The binder covers a patch of a MoaD/ThiS family protein from unclassified Candidatus Bathyarchaeota where a strand runs beside helices, mixing exposed backbone, aliphatic side chains and charged groups.

Target sequence: MKTINVKVKFIGIFKGALGGGEASIKLKEESPLRELIRELAKLSPRLGHMLIDPELGDPRPNAVILVNGMEITILNGLDTRMRNGDEVVLIPVTHGG

Starting nanobody (VHH): EVQLVESGGGLVQPGRSLTLSCAASGFSVSDYSMGWYRQAPGKQRELVAAIYHEIIFNADSVKGRFTISRDNAKNSIYLQMNSLRPEDTALYYCAAYDPDYTGRMYWGQGTQVTVSS

A model of the two together, with the target as the first chain:
């Protein structure tokens, strides 16, 4: 089974939760984005709490997610398949009043 | 009983290297999120590097210089610290996080790293 490497960058409050940084992740080729997010959320309790809606188990209420600069709503959402060298950016959602 | 024992700290000159070790007991390092945290005087404890399954995290301040690794046979994790700088001076803690069952963080006693010119 061939593995791929994906880089994740954290913005705003997500960056603050980890003290900055980025994560390097190995996944099976063609793994869906949801698998990457699930594993990432288990890295630390603070990141998991901030990223994942606890009732839905879903990152989208709290995060805008880009894959190679493209927001996932114009891709396949959380079913977007990961490829080697992909860059995922997690951006906190800010709602207007 | 979960226990984490750090070793390998010391006083080194800038630009030198150290390897920190953390021996774990009471659980398997392959099942937990394992990490190195550090705390400098007057600062909050910060995550430096972590490993969980195939995920490796490195804080921006140590990217390219520090490498976390895991040896399942010795039930241990390591932090290879290269190109050390005075701002890396801190008490370094091994930590384990059980994301699936207890949700608890477990901490070692810490090992001091001092980088002084």
């Amino acid at each position: 089974m061939k593995t791929i490497n994906v880089k994740v960058k954290f913005i705003g409050i997500f960056k603050g939760a980890l003290g900055g940084g980025e994560a390097s992740i190995k996944l099976k080729e063609e793994s869906p984005l949801r698998e990457l997010i699930r594993e990432l959320a288990k890295l630390s309790p603070r990141l998991g709490h901030m990223l994942i809606d606890p009732e839905l188990g879903d990152p989208r209420p709290n995060a805008v997610i880009l894959v190679n600069g493209m927001e996932i709503t114009i891709l396949n959402g959380l079913d977007t398949r990961m490829r080697n060298g992909d860059e995922v950016v997690l951006i906190p959602v800010t709602h207007g009043g | 009983e979960v226990q984490l024992v750090e070793s390998g700290g010391g006083l080194v000159q800038p630009g030198r290297s150290l390897t920190l070790s953390c021996a774990a007991s009471g659980f398997s390092v392959s099942d937990y999120s394992m990490g190195w945290y550090r705390q400098a005087p007057g600062k909050q404890r910060e995550l430096v590097a972590a490993i969980y399954h195939e995920i490796i995290f490195n804080a921006d301040s140590v990217k390219g210089r520090f490498t976390i690794s895991r040896d399942n046979a010795k039930n241990s994790i390591y932090l290879q610290m290269n190109s050390l700088r005075p701002e890396d001076t801190a008490l370094y803690y091994c930590a384990a996080y059980d994301p699936d069952y207890t949700g608890r963080m477990y901490w070692g006693q810490g090992t001091q790293v001092t980088v002084s010119s």

Residues are numbered sequentially along each chain, not by an antibody scheme, and all mutations are in the binder. Every structure and outcome here is computed, not measured. Each design is made from, and compared with, the best one so far, called the baseline.

Problem: How do H53R in CDR2 and Y97W in CDR3 affect the starting nanobody?

Solution: Predicted binding is greatly reduced. In the baseline, H53 hydrogen-bonds to target E39, and Y97 rests against target residues K42 through P45. With both side chains enlarged, the binder cannot be placed reliably, and neither mutation can be blamed alone.

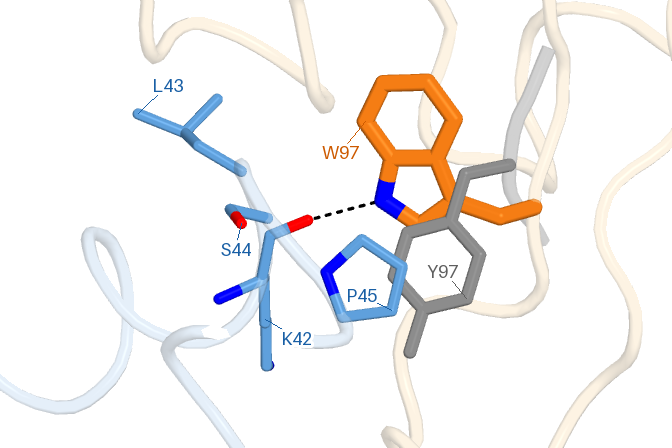
Y97W beside target K42, L43, S44 and P45, with the old side chain gray, the new one orange and the target's residues blue. Dashes in these pictures mark polar contacts in a single prediction; a bond that most other predictions lack is treated as absent in the text.

Problem: What follows from introducing two tyrosines, N58Y in CDR2 and D100Y in CDR3?

Solution: The design is a poorer predicted binder. D100 forms a salt bridge with target K42, whereas Y100 hydrogen-bonds to that lysine and lies against it, which may not repay the lost charge pairing. Position 58 only grazes the target before and after, and binder F57 loses contact with target E22.

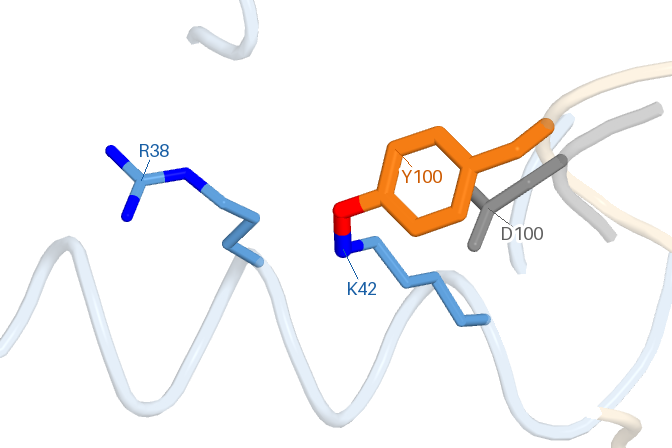
D100Y with target R38 and K42.

Problem: How does Y52F in CDR2 fare together with M105Y in CDR3?

Solution: It comes out ahead in the prediction, and both mutations enter the baseline. F52 still leans on target K42 without the hydroxyl, and Y105 takes over methionine's contact with target P45. An aromatic ring may suit the face of proline better, though the two effects are not separated. The gain comes despite binder A50 and D60 losing their packing against target L43 and G20, respectively.

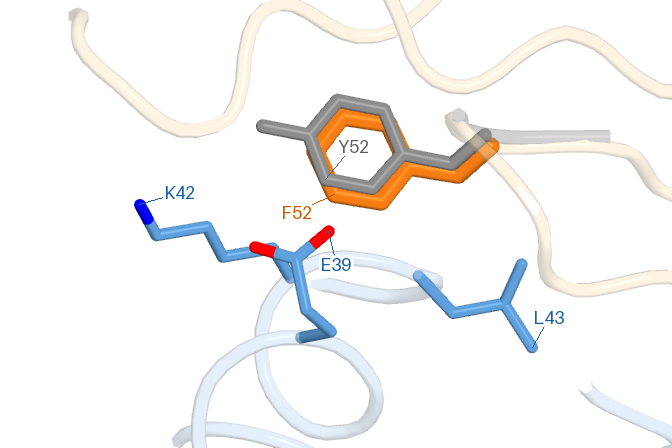
Y52F with target E39, K42 and L43.

Problem: What happens when S33V in CDR1 accompanies the reversion F52Y?

Solution: The pair is computed to be strongly unfavorable, with no dependable binding mode. S33 touches target L43 and hydrogen-bonds to its backbone, while F52 meets target K42. Tyrosine at 52 is tolerated in the starting design, so the likelier cause is valine, which is branched and has no hydroxyl to offer.

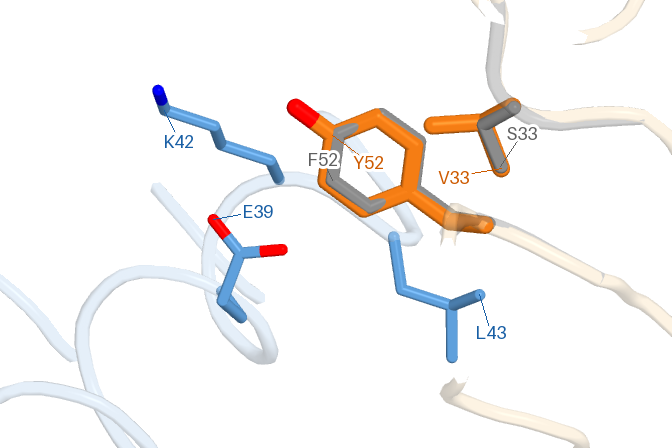
F52Y and S33V overlaid on the baseline pose, near target E39, K42 and L43.

Problem: What is the effect of combining H53R and N58Y within CDR2?

Solution: The design falls far behind in the prediction, and its placement is uncertain. In this baseline, H53 both touches and hydrogen-bonds to target E39, and N58 pairs its backbone with that of target E22. Arginine might seem a natural partner for glutamate, but both designs carrying it do badly, suggesting that compact histidine fits better.

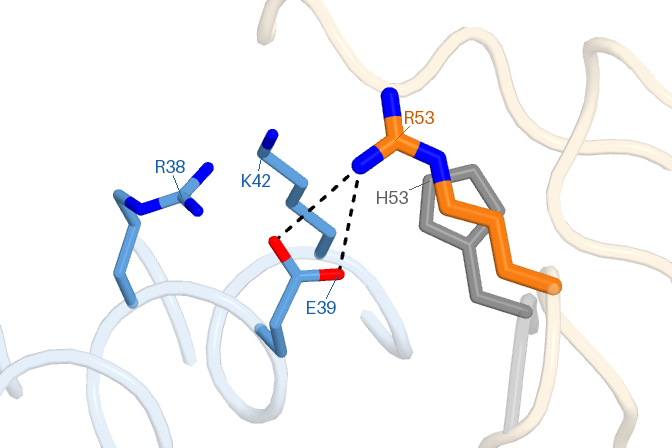
H53R with target R38, E39 and K42.

Problem: How does the baseline respond to F52E and I56L, both in CDR2?

Solution: Predicted binding is sharply reduced, and no convincing complex forms. Glutamate could in principle pair with target K42, but it removes the ring lying against that lysine and brings negative charge near target E39. I56 bonds to target S24 through its backbone, a strand pairing that leucine may support less well.

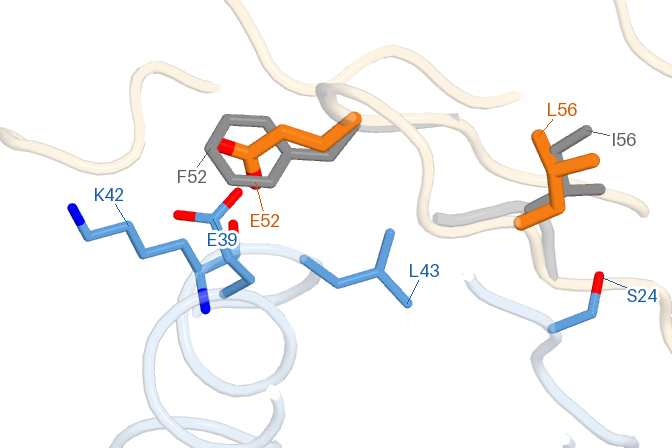
F52E and I56L overlaid on the baseline pose, with target S24, E39, K42 and L43.

Problem: What do the hydrophobic CDR2 mutations I51L and F57I do?

Solution: They give a much poorer predicted binder with no settled orientation. I51 only brushes target L43, but F57 reaches target F10, L18, G20 through A23, and L43. Isoleucine probably cannot cover the surface that this broad ring spans, although I51L may also contribute.

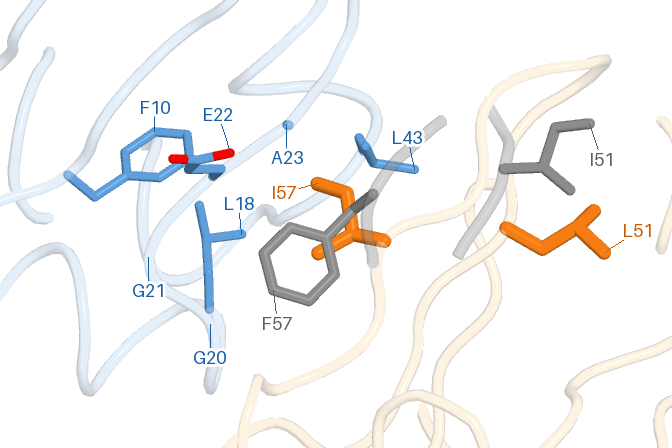
F57I and I51L with target F10, L18, G20 through A23, and L43.

Problem: How do the neighboring mutations I51Y and F52R compare with the baseline?

Solution: They are computed to be highly unfavorable, leaving the new contacts unknown. Arginine puts a positive charge where F52 meets target K42, so repulsion is plausible. Tyrosine adds bulk at a position that scarcely reaches target L43 and might disturb the shape of CDR2.

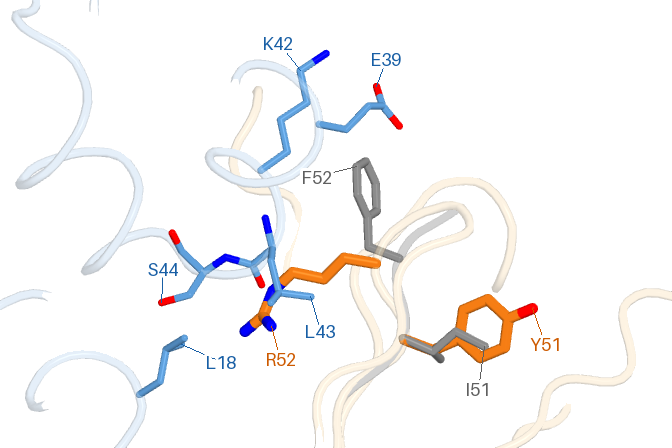
F52R and I51Y overlaid on the baseline pose, near target L18, E39, K42 and L43.

Problem: What results from pairing S33V with P99W in CDR3?

Solution: The design comes out far behind, without a trustworthy predicted complex. It again removes the serine that bonds to the backbone of target L43. It also replaces a small, rigid proline against target K42 with a large indole, which could crowd the helix or reshape the loop.

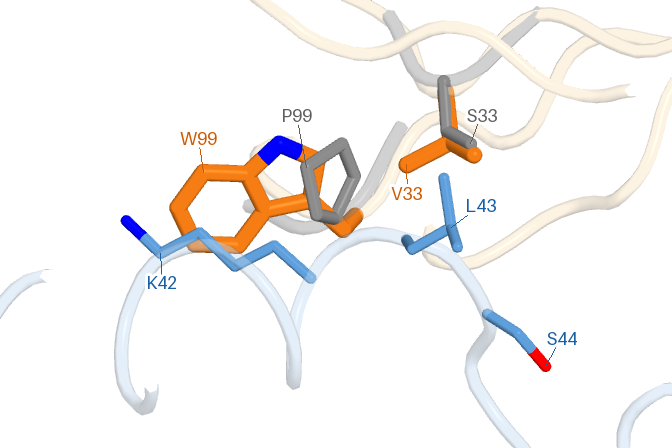
P99W and S33V overlaid on the baseline pose, with target K42, L43 and S44.

Problem: How does a design with E54F in CDR2 and P99Y in CDR3 perform?

Solution: Predicted binding is much reduced, and the binder finds no clear position. E54 pairs its backbone with target K26 and lies against that residue, while P99 contacts target K42. Rings can pack along lysines, but losing a complementary charge or proline's rigidity may matter more.

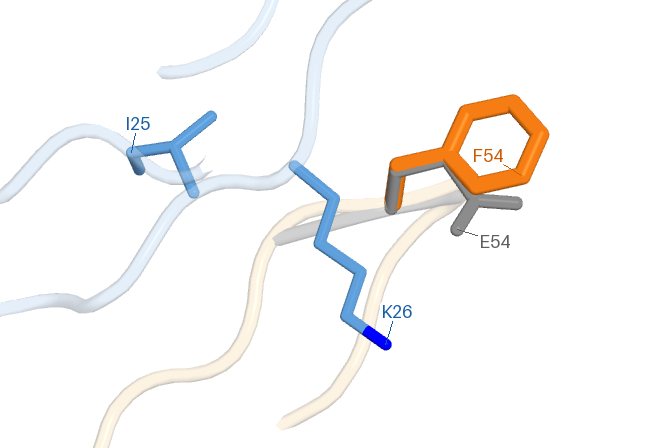
E54F with target I25 and K26.

Problem: What is the outcome of F57Y in CDR2 with Y105S in CDR3?

Solution: This is a far poorer predicted binder, with no reliable geometry. F57Y adds a hydroxyl to a ring seated among target F10, L18 and L43, where burying a polar group could be costly. Y105S removes the ring covering target P45. Either could account for the loss.

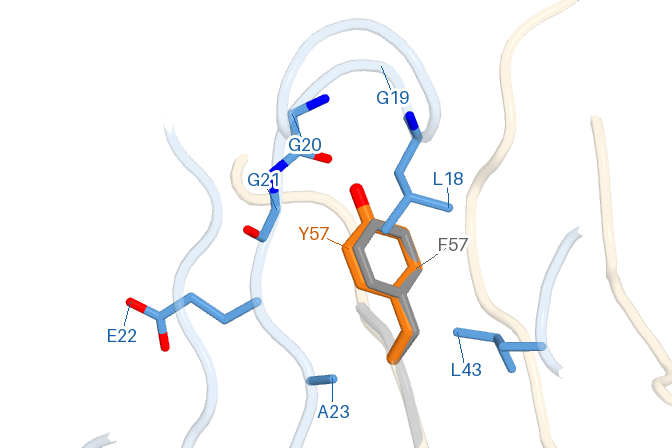
F57Y overlaid on the baseline pose, with target L18 through A23 and L43.

Problem: What happens when F52Q and Y105V replace two aromatic residues?

Solution: The change is computed to be very unfavorable, and the bound arrangement is unresolved. The baseline rings rest on target K42 and P45, respectively. Flexible, polar glutamine and short valine probably supply less packing surface at these sites.

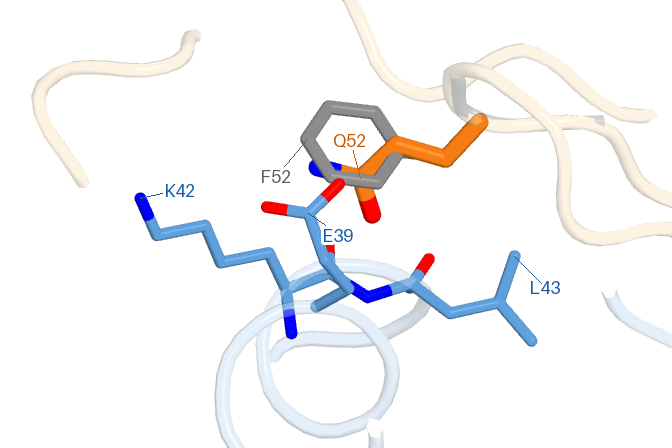
F52Q overlaid on the baseline pose, with target E39, K42 and L43.

Problem: How does I55L in CDR2 fare alongside the reversion Y105M?

Solution: It lands far behind in the prediction, with no credible docking. I55 nestles among target I25, E39, L40 and L43, and Y105 covers target P45. Since the starting design accommodates M105, suspicion falls on leucine, whose different branching may fit poorly between strand and helix.

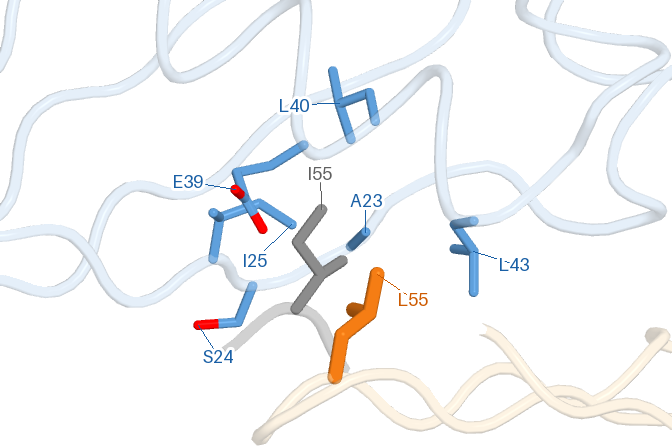
I55L with target A23, I25, E39, L40 and L43.

Problem: What do E54F and F57R do together in CDR2?

Solution: Predicted binding is severely reduced, and new contacts cannot be assigned. Arginine would bring a charge into the hydrophobic site that F57 occupies by target L18 and L43, a likely penalty. E54F also removes the acidic side chain beside target K26.

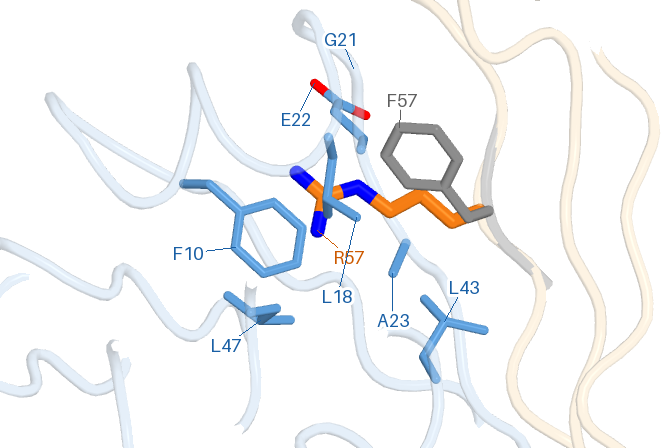
F57R overlaid on the baseline pose, with target F10, L18, A23, L43 and L47.

Problem: How does F52M in CDR2 combine with G103Y in CDR3?

Solution: The result is a much poorer predicted binder that cannot be positioned with confidence. Methionine is hydrophobic but lacks the flat face that F52 presents to target K42. G103 hardly contacts target P45, yet tyrosine there could cause crowding or restrict the loop's backbone.

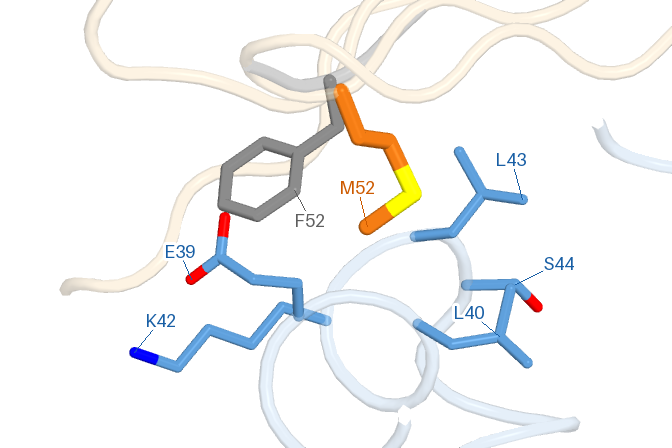
F52M overlaid on the baseline pose, near target E39, L40, K42 and L43.

Problem: What is the effect of I55V in CDR2 with Y101E in CDR3?

Solution: Predicted binding is improved, and both mutations are carried forward. V55 keeps isoleucine's beta branching and its contacts with target I25, E39, L40 and L43, while binder A50 regains contact with target L43. The smaller side chain may allow closer seating. Position 101 has no persistent target contact in either form, so the contacts cannot explain any share it has in the gain.

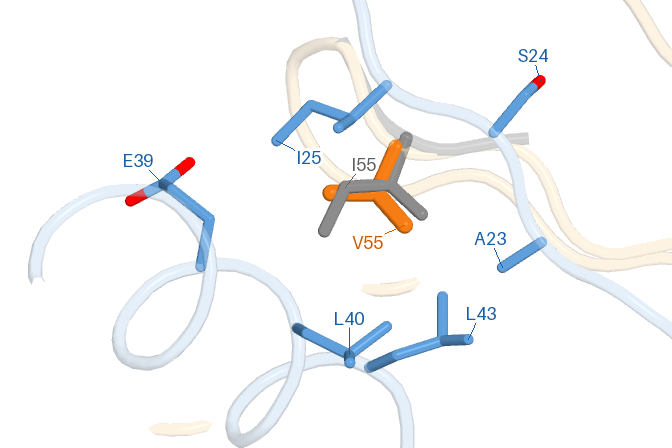
I55V with target A23, I25, E39, L40 and L43.

Problem: How do F52Y and I56Y in CDR2 affect this baseline?

Solution: The pair is computed to be favorable and joins the baseline. Y52 keeps the contacts that F52 now makes with target K42 and L43 and adds target E39, whose polar character may suit the hydroxyl. Y56 preserves the backbone hydrogen bond to target S24. Neither mutation can be credited alone.

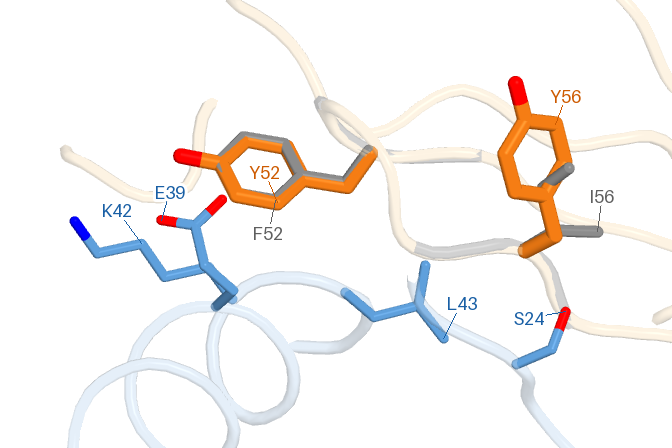
F52Y and I56Y with target S24, E39, K42 and L43.

Problem: What happens when the reversion V55I is combined with N58Y?

Solution: The design comes out far behind in the prediction, so the baseline stands. I55 touches the same target residues as V55, and Y58 retains the backbone bond to target E22. Binder F57 gains target F10 and A23, while binder Y52 loses target E39. These modest shifts do not explain so large a drop, although every design containing N58Y loses ground.

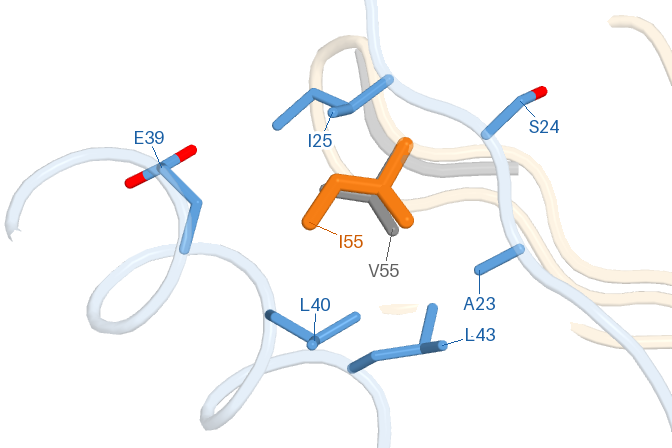
V55I with target A23, I25, E39, L40 and L43.

The best design overall carries I55V, I56Y, Y101E and M105Y, with position 52 back at its original tyrosine. It is a far better predicted binder than the start, and its interface is modelled with confidence.

Its sequence: EVQLVESGGGLVQPGRSLTLSCAASGFSVSDYSMGWYRQAPGKQRELVAAIYHEVYFNADSVKGRFTISRDNAKNSIYLQMNSLRPEDTALYYCAAYDPDETGRYYWGQGTQVTVSS

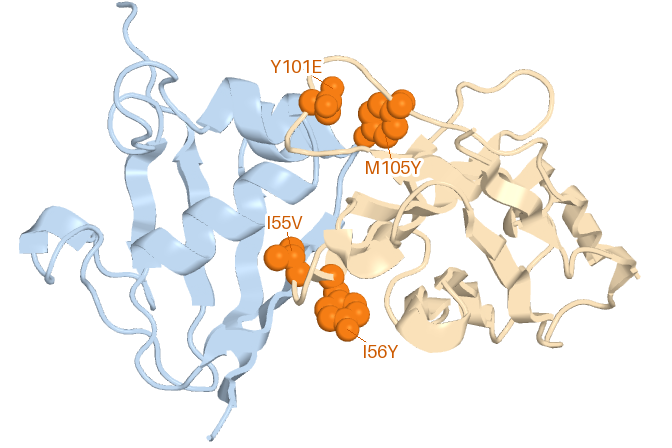
The whole final complex, with the target pale blue, the binder pale orange and the side chains that differ from the start as orange spheres.

Against this target, the predictions favor a CDR2 that pairs with the exposed strand, the backbones of binder positions 54, 56 and 58 bonding to target K26, S24 and E22. Between strand and helices, they favor a small beta-branched residue at 55 and phenylalanine at 57. Framework residues D60 and K63 add a hydrogen bond to target G21 and a salt bridge to target E22.

Along target E39 to P45, the preferred binder residues are an aromatic at 52, histidine at 53, serine at 33, proline at 99, and tyrosines at 97 and 105. Because the mutations come in pairs, these individual preferences are inferences. With that limit, the predictions argue against charged or nonaromatic residues at 52, arginine at 53, leucine at 55, valine at 33, replacing F57, and introducing aromatic rings at 54, 58, 99 or 100.